Antibody Fv design against ribosomal protein bS20

The target is bS20, a protein of the small ribosomal subunit, from the Terrabacteria group. Its site spans two helices and their connecting loop, mixing charged side chains with aromatic and aliphatic ones.

Target sequence: MPNIKQQEKRMRQSEKRRIRNKSRKTEIKTYVKHFDAALQRGDREESEALLNKAIRALDKAASDGIIHKNNAANRKSRLMHRYNRVS

Starting Fv: VH: EVQLLESGGGLVQPGGSLRLSCAASGFNVYTSFMSWVRQAPGKGLEWVSSIGPYGSGQYYADSVKGRFTISRDNSKNTLYLQMNSLRAEDTAVYYCARHNNRIRGKPSYTTVWGQGTTVTVSS VL: QAVLTQPASLSASPGASASLTCTLRSGISVDLYYIYWYQQKPGSPPQYLLRYFSDSRKQQGSGVPSRFSGSKDASANAGILLISGLQSEDEADYYCMIHLEEPEVFGGGTKLTVL

Backbone model:
Amino acid sequence: MPNIKQQEKRMRQSEKRRIRNKSRKTEIKTYVKHFDAALQRGDREESEALLNKAIRALDKAASDGIIHKNNAANRKSRLMHRYNRVS
Amino acid sequence: EVQLLESGGGLVQPGGSLRLSCAASGFNVYTSFMSWVRQAPGKGLEWVSSIGPYGSGQYYADSVKGRFTISRDNSKNTLYLQMNSLRAEDTAVYYCARHNNRIRGKPSYTTVWGQGTTVTVSS
Amino acid sequence: QAVLTQPASLSASPGASASLTCTLRSGISVDLYYIYWYQQKPGSPPQYLLRYFSDSRKQQGSGVPSRFSGSKDASANAGILLISGLQSEDEADYYCMIHLEEPEVFGGGTKLTVL
């Protein structure tokens, strides 16, 4: 039977993980928002840089188990299609 | 030659309204990313609002959301800023600006500014 | 925390160089964005100077002298406007700008004095 100190440690570690995972998802959302804005302005250099950053953040999140790999693959594909259609 | 000419500034009481106009020549407002940027006396530049080309969206600074409305009249080639519920903090010179990320179809950038129109919100 | 931070003032001698910095907030990497620079003289609207993304991806404004140039200091998370061969006419306010969710985010500006 786990003691009270061990149970408290598990709760603290679970909260740290939840906060980190939310921060990583927010980071991805921010890169995608900035990519969309750059794409709409026709700024190719910012669009490409932000696209690559978003792709890397999606891959990293999938590798770390924060999102499912199929989710990451689908989102990357949609971002790439949008970039390729205007570039 | 590209030109922007703002008008409609003036003295207004708090809570009042003004509509600023920016008459454009030498380019089409509808196909351009257009902005309003203001500068309070002795202060820096503060972005206020933008309207994207081809009806692609309107954007507002948090300080003006719900009070200001950006619009354009393509037949008059004119950009507008409707300012309602004006506050003393809205006192500034208001500039119209056009950003262009392509010049003659080539990737390039420039910003053209108007001369500004002064808005004073005072009791 | 401000999105873009510029020193309020800077002084430099005629003929010298001035290095004006534009530091981005933690969490916003300078490497991902064009840094736009504008000059404003008293009583006049701002004027576009240049934008800088990288040495291979940059663009000088029309009629802007080549002694104005852009760069980045990634370790400081900052854009830099370098003005070499300073002339008295370079005395002005200088603003940096980037595009984020908000289409335009300006720095607070730097007043450059040439003395």

All structures and binding changes here are a model's predictions, not experimental observations. Numbering is sequential along each chain rather than by an antibody scheme. Binder residues are labelled heavy-chain or light-chain, and the residues they contact belong to the target.

1. Light-chain F to I at position 53 is strongly disfavored by the calculation, compared with the starting design. The original CDR-L2 ring rests against target E45, E46 and A49, while the mutant has no reliable pose. Isoleucine is also hydrophobic, so the position seems to need the ring's reach or flat shape.

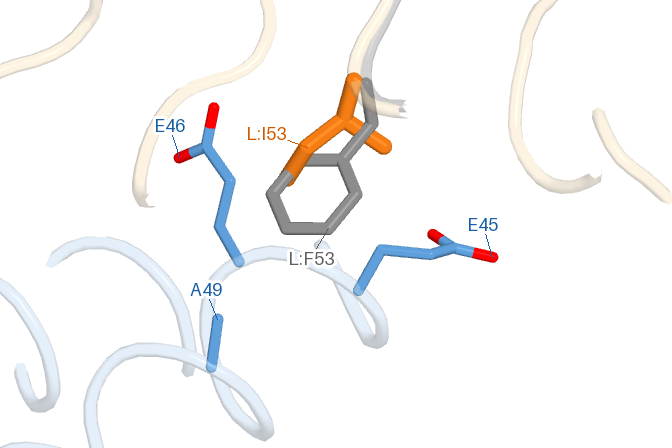
Light-chain F to I at position 53 is overlaid on the earlier pose, with the old side chain gray, the new one orange, and target E45, E46 and A49 blue. These views use one predicted model apiece and draw its polar contacts as dashes; the discussion ignores those that don't recur across predictions.

2. Heavy-chain Y to R at position 59 leaves predicted binding about the same. The CDR-H2 tyrosine hydrogen-bonds to target Q40, whereas arginine finds no lasting partner, suggesting that this bond contributes little. The starting design remains the current lead.

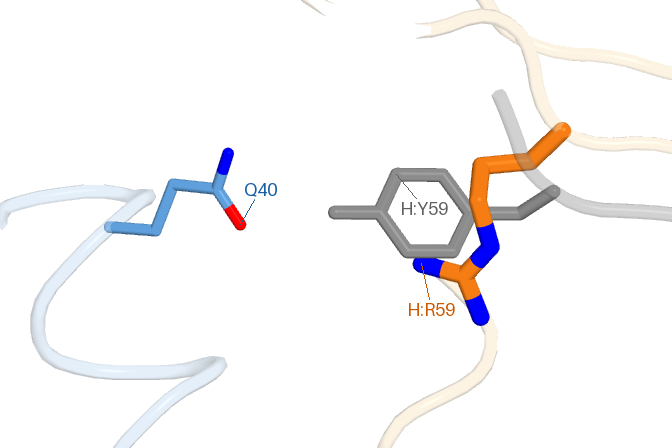
Heavy-chain Y to R at position 59 is shown with target Q40.

3. Heavy-chain Y to F at position 59, with light-chain Y to P at 34, R to S at 57 and L to F at 100, is much less likely to bind, by the model. No dependable complex emerges. In the current lead, light-chain Y34 lies against target E45 and E46 and hydrogen-bonds to E46 through its backbone, while light-chain R57 forms a salt bridge with E45. Proline lacks a backbone NH and serine has no charge, so either could weaken this region, but neither is isolated.

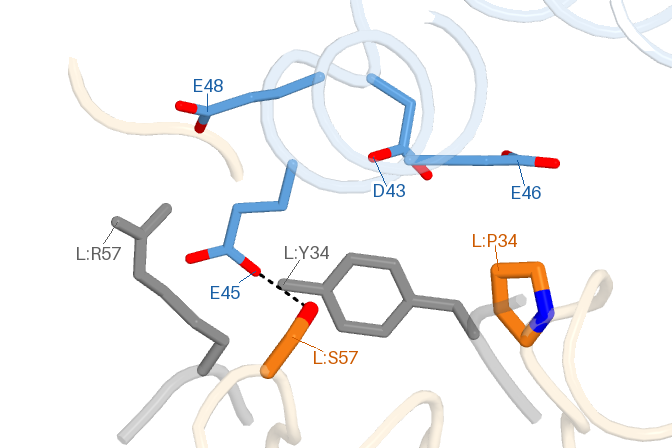
Light-chain Y to P at position 34 and R to S at 57 are shown with target D43, E45, E46 and E48.

4. The calculation strongly disfavors light-chain L to V at position 32, Y to H at 36, H to V at 99 and L to Q at 100 together, and cannot place the mutant with confidence. Light-chain L32 originally sits among target Y31, A49, L50 and K53, and light-chain H99 leans on R41. The other two positions only graze the target. The shorter valines may leave gaps, though the cause cannot be assigned.

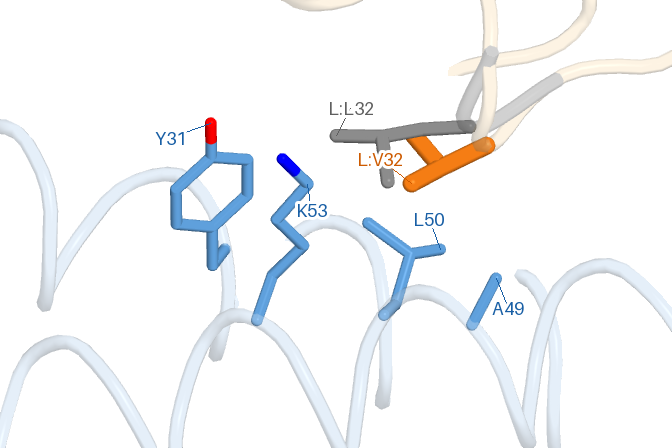
Light-chain L to V at position 32 is shown with target Y31, A49, L50 and K53.

5. Heavy-chain G to R at position 57, with light-chain L to H at 32, Y to R at 36 and R to K at 51, makes binding far less likely in the model. The pose is uncertain. Histidine brings polarity to the largely nonpolar patch around target L50, and lysine may not reproduce the salt bridge from light-chain R51 to D43. The new arginines, at positions with little or no prior contact, could also contribute.

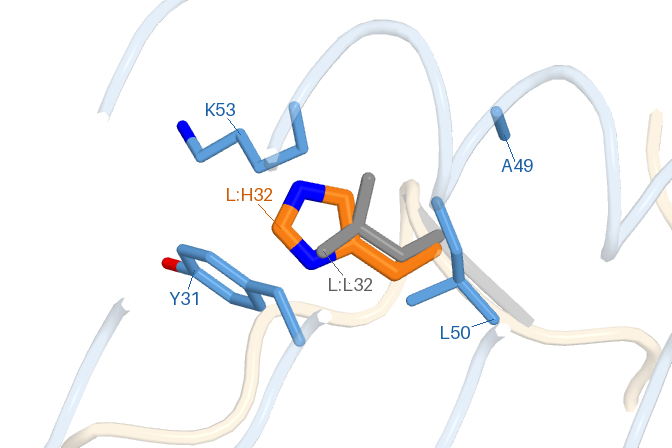
Light-chain L to H at position 32 is overlaid on the earlier pose beside target Y31, A49, L50 and K53.

6. Light-chain H to D at position 99 is heavily disfavored by the calculation, which finds no convincing arrangement. The CDR-L3 histidine lies against target R41. An acid might seem a natural partner for arginine, but aspartate gives up the ring's surface and may be repelled by target E46.

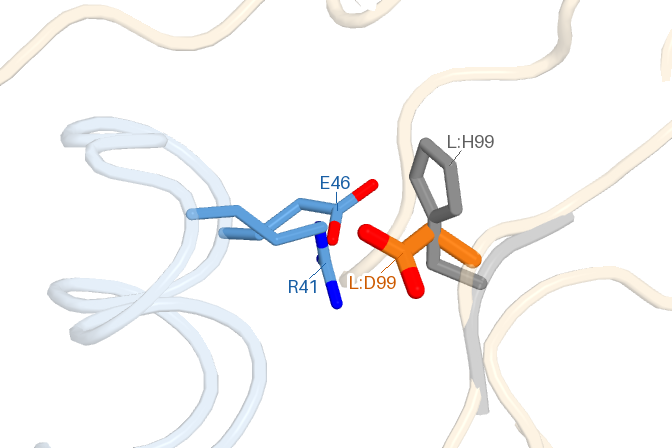
Light-chain H to D at position 99 is overlaid on the earlier pose beside target R41 and E46.

7. With light-chain F to K at position 53, the Fv is much less likely to bind, by the model, and its placement is unresolved. Lysine could in principle pair with target E45 or E46. Apparently, opposite charge cannot replace the ring's fit against those residues and A49.

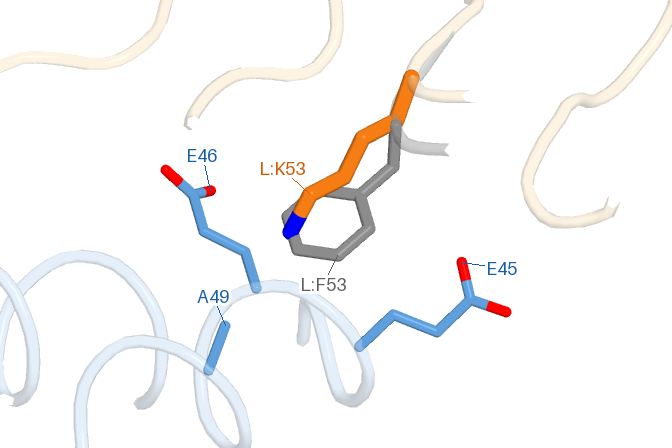
Light-chain F to K at position 53 is shown with target E45, E46 and A49.

8. Heavy-chain Y to H at position 59, with light-chain L to N at 32, R to K at 57 and L to V at 100, is strongly disfavored by the calculation. No trustworthy pose results. Asparagine is a poor chemical match for the patch around target Y31 and L50, and lysine may alter the salt bridge to E45, but their effects cannot be separated from the rest.

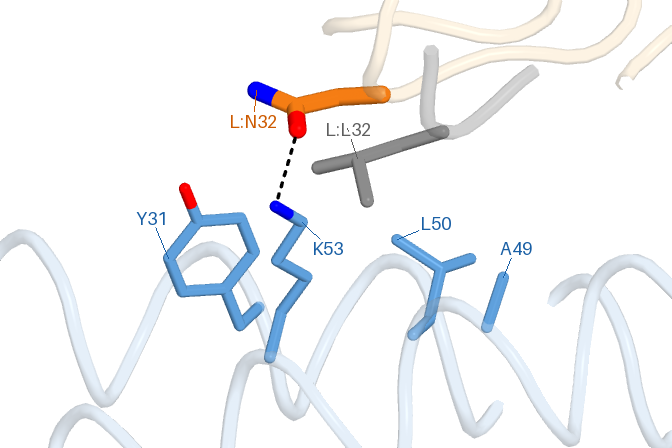
Light-chain L to N at position 32 is shown with target Y31, A49, L50 and K53.

9. Light-chain F to G at position 53 is less likely to bind, by the model. Glycine removes the side chain that covers target E45, E46 and A49, and the pose is again unreliable. Every replacement tried here points to a need for the ring. The contacts do not explain why glycine costs less than isoleucine or lysine.

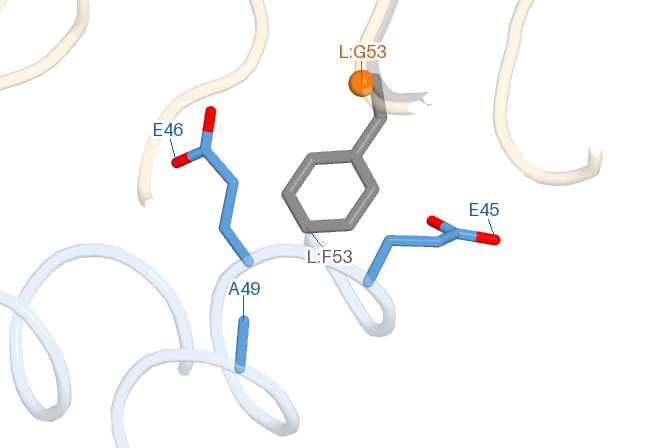
Light-chain F to G at position 53 is overlaid on the earlier pose beside target E45, E46 and A49.

10. Light-chain Y to F at position 34 is strongly favored by the calculation. The CDR-L1 ring stays against target E45 and E46, although the hydrogen bond to E45 and the backbone bond to E46 disappear. Ring packing seems to be what matters, and the hydroxyl may cost more to strip of water than its bond repays. This mutant becomes the current lead.

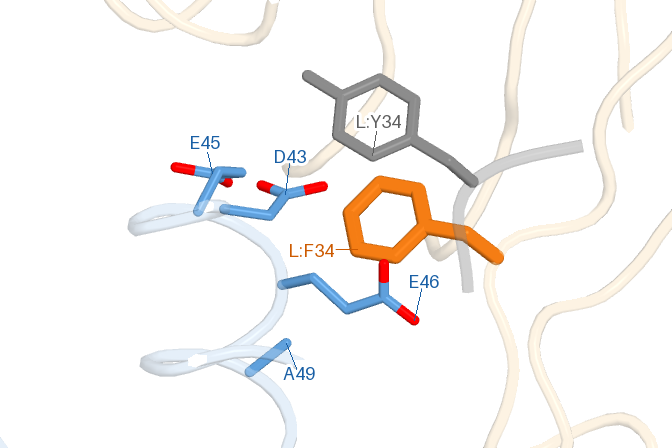
Light-chain Y to F at position 34 is shown with target D43, E45, E46 and A49.

11. The calculation favors light-chain R to Y at position 57. In the current lead, this CDR-L2 arginine lies along target E45, E48 and A49 and forms salt bridges with the glutamates. Tyrosine keeps the packing and hydrogen-bonds to E48 and N52, suggesting that a polar ring suits this helix face better than a flexible cation. Nearby, light-chain R51 gains a salt bridge to E45, light-chain F34 reaches A49 and light-chain F53 reaches L50, while heavy-chain S56 loses a bond to the Q40 backbone. The substitution is carried forward.

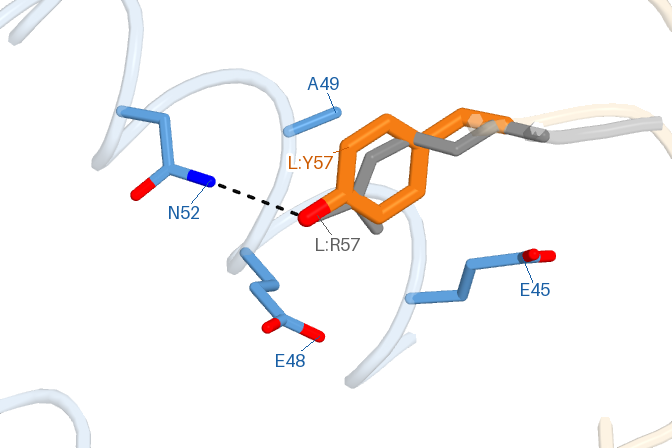
Light-chain R to Y at position 57 is shown with target E45, E48, A49 and N52.

12. Heavy-chain Y to V at position 59 and N to P at 101, with light-chain D to P at 31 and L to F at 32, is about as likely to bind as the current lead, by the model. Hydrogen bonds to target Q40 and the G42 backbone go, as does the salt bridge from light-chain D31 to K53. In exchange, heavy-chain P101 rests on G42 and D43, and light-chain F32 spreads over E27, T30 and Y31, with a backbone bond to H34. Gains and losses may cancel, and none of the substitutions is kept.

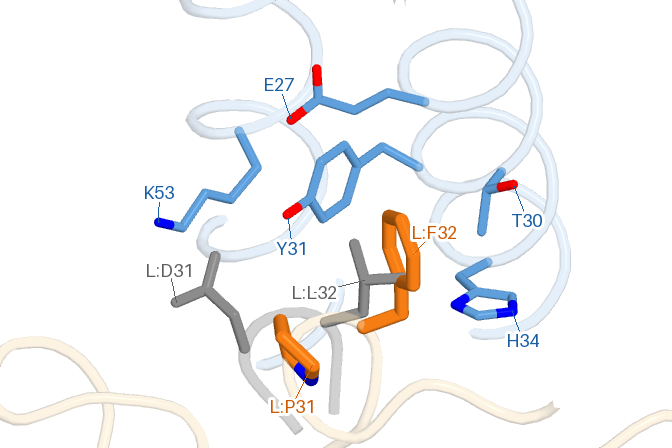
Light-chain L to F at position 32 and D to P at 31 are shown with target E27, T30, Y31, H34 and K53.

13. Heavy-chain R to L at position 102 is essentially neutral in the calculation. Neither side chain holds a steady contact from this CDR-H3 position, which may explain the indifference. Heavy-chain S56 gains a backbone bond to target Q40 and light-chain F34 gains packing on E45, but the current lead stands.

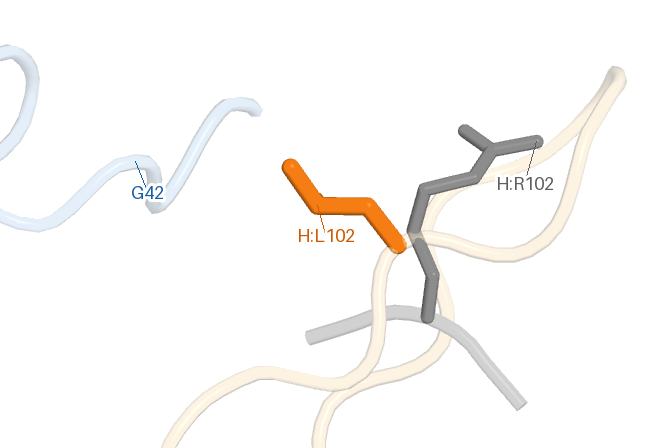
Heavy-chain R to L at position 102 is shown with target G42.

14. Heavy-chain G to V at position 52, Y to I at 54 and S to G at 56, with light-chain E to Y at 102, is more likely to bind, by the model. Previously idle positions now engage: heavy-chain V52 meets target Q40, and light-chain Y102 covers A37, Q40 and R41. Heavy-chain I54 and G56 make no persistent contact. Elsewhere, heavy-chain Y109 settles against D43 and E45 and bonds to the R44 backbone, while contacts from heavy-chain Y59 to Q40, heavy-chain N101 to D43 and light-chain F34 to A49 lapse. Fuller packing around the helix end and loop plausibly explains the gain, though no single substitution can be credited. All four enter the current lead.

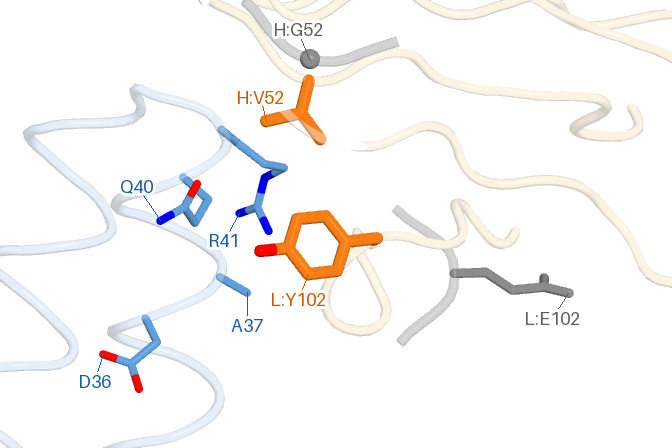
Light-chain E to Y at position 102 and heavy-chain G to V at 52 are shown with target D36, A37, Q40 and R41, the old binder overlaid on the new pose.

15. The calculation has no clear preference for heavy-chain F to Y at position 33, N to G at 100 and R to L at 102, combined with light-chain H to Y at 99. The new tyrosines keep rings against target R41, but the glycine gives up bonds to the R41 and G42 backbone, and the leucine loses touch with G42. Light-chain Y33 and Y36 gain hydrogen bonds to H34 and E46 respectively, perhaps offsetting these losses and others at R44 and E45. The current lead is retained.

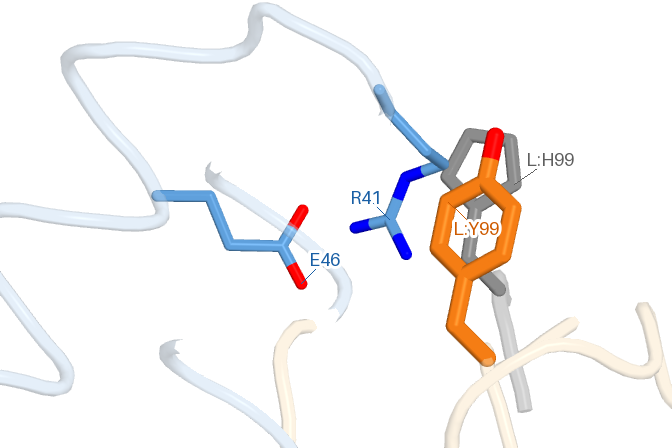
Light-chain H to Y at position 99 is shown with target R41 and E46.

16. Heavy-chain Y to A at position 109, with light-chain L to I at 32, Y to R at 33 and Y to G at 57, is disfavored by the calculation. Alanine abandons target D43, R44 and E45, and glycine abandons E45, E48, A49 and N52. Arginine only brushes H34, where the tyrosine sits closely, while isoleucine keeps Y31 and trades T30 for H34 and K53. Losing the tyrosines is the likely cause, although their individual shares are unknown. The mutant is set aside.

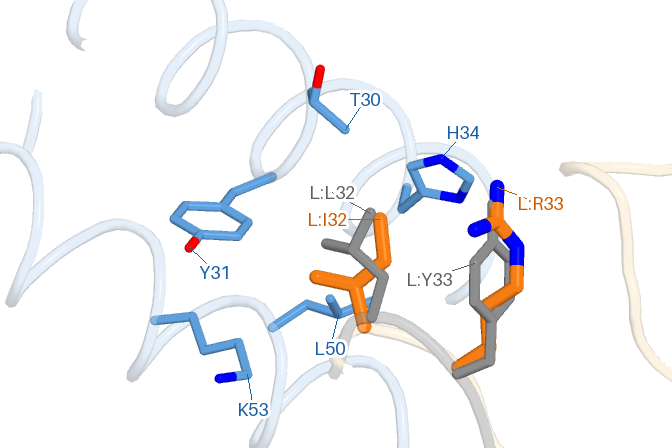
Light-chain L to I at position 32 and Y to R at 33 are shown with target T30, Y31, H34, L50 and K53.

The best design overall is mutant 14, which has a confidently modelled interface and is strongly favored by the calculation over the start. It carries light-chain Y to F at position 34, R to Y at 57 and E to Y at 102, with heavy-chain G to V at 52, Y to I at 54 and S to G at 56.

Final Fv: VH: EVQLLESGGGLVQPGGSLRLSCAASGFNVYTSFMSWVRQAPGKGLEWVSSIVPIGGGQYYADSVKGRFTISRDNSKNTLYLQMNSLRAEDTAVYYCARHNNRIRGKPSYTTVWGQGTTVTVSS VL: QAVLTQPASLSASPGASASLTCTLRSGISVDLYFIYWYQQKPGSPPQYLLRYFSDSYKQQGSGVPSRFSGSKDASANAGILLISGLQSEDEADYYCMIHLEYPEVFGGGTKLTVL

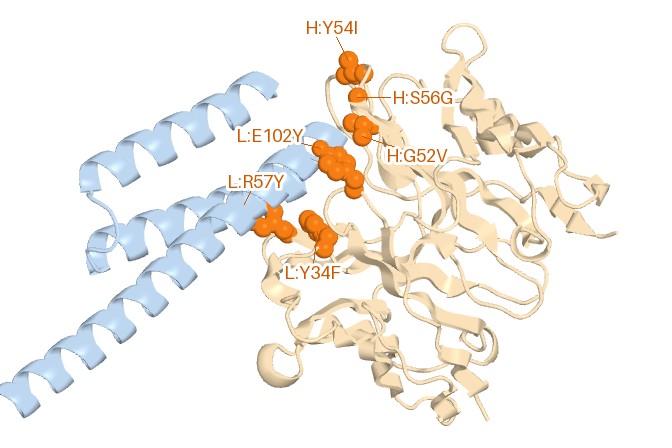
The final complex shows the target in pale blue and the binder in pale orange, with side chains that differ from the start as orange spheres.

Against this target, the predictions favor aromatic packing along the helix from E45 to K53, despite its acidic residues. The clearest evidence is for phenylalanine at light-chain 34 and 53 and tyrosine at light-chain 57, with light-chain R51 supplying a countercharge to target D43 and E45. They also favor a ring at light-chain 99 against target R41. Support for light-chain Y102 and heavy-chain V52 near target Q40, heavy-chain Y109 by the loop, and a hydrophobe at least as large as leucine at light-chain 32 comes only from combined substitutions. Heavy-chain 59 and 102 appear tolerant. The predictions argue against removing the ring at light-chain 53, placing aspartate at light-chain 99, or stripping several interface tyrosines at once. A nearby opposite charge is, in this model, a poor reason to give up a well-seated ring.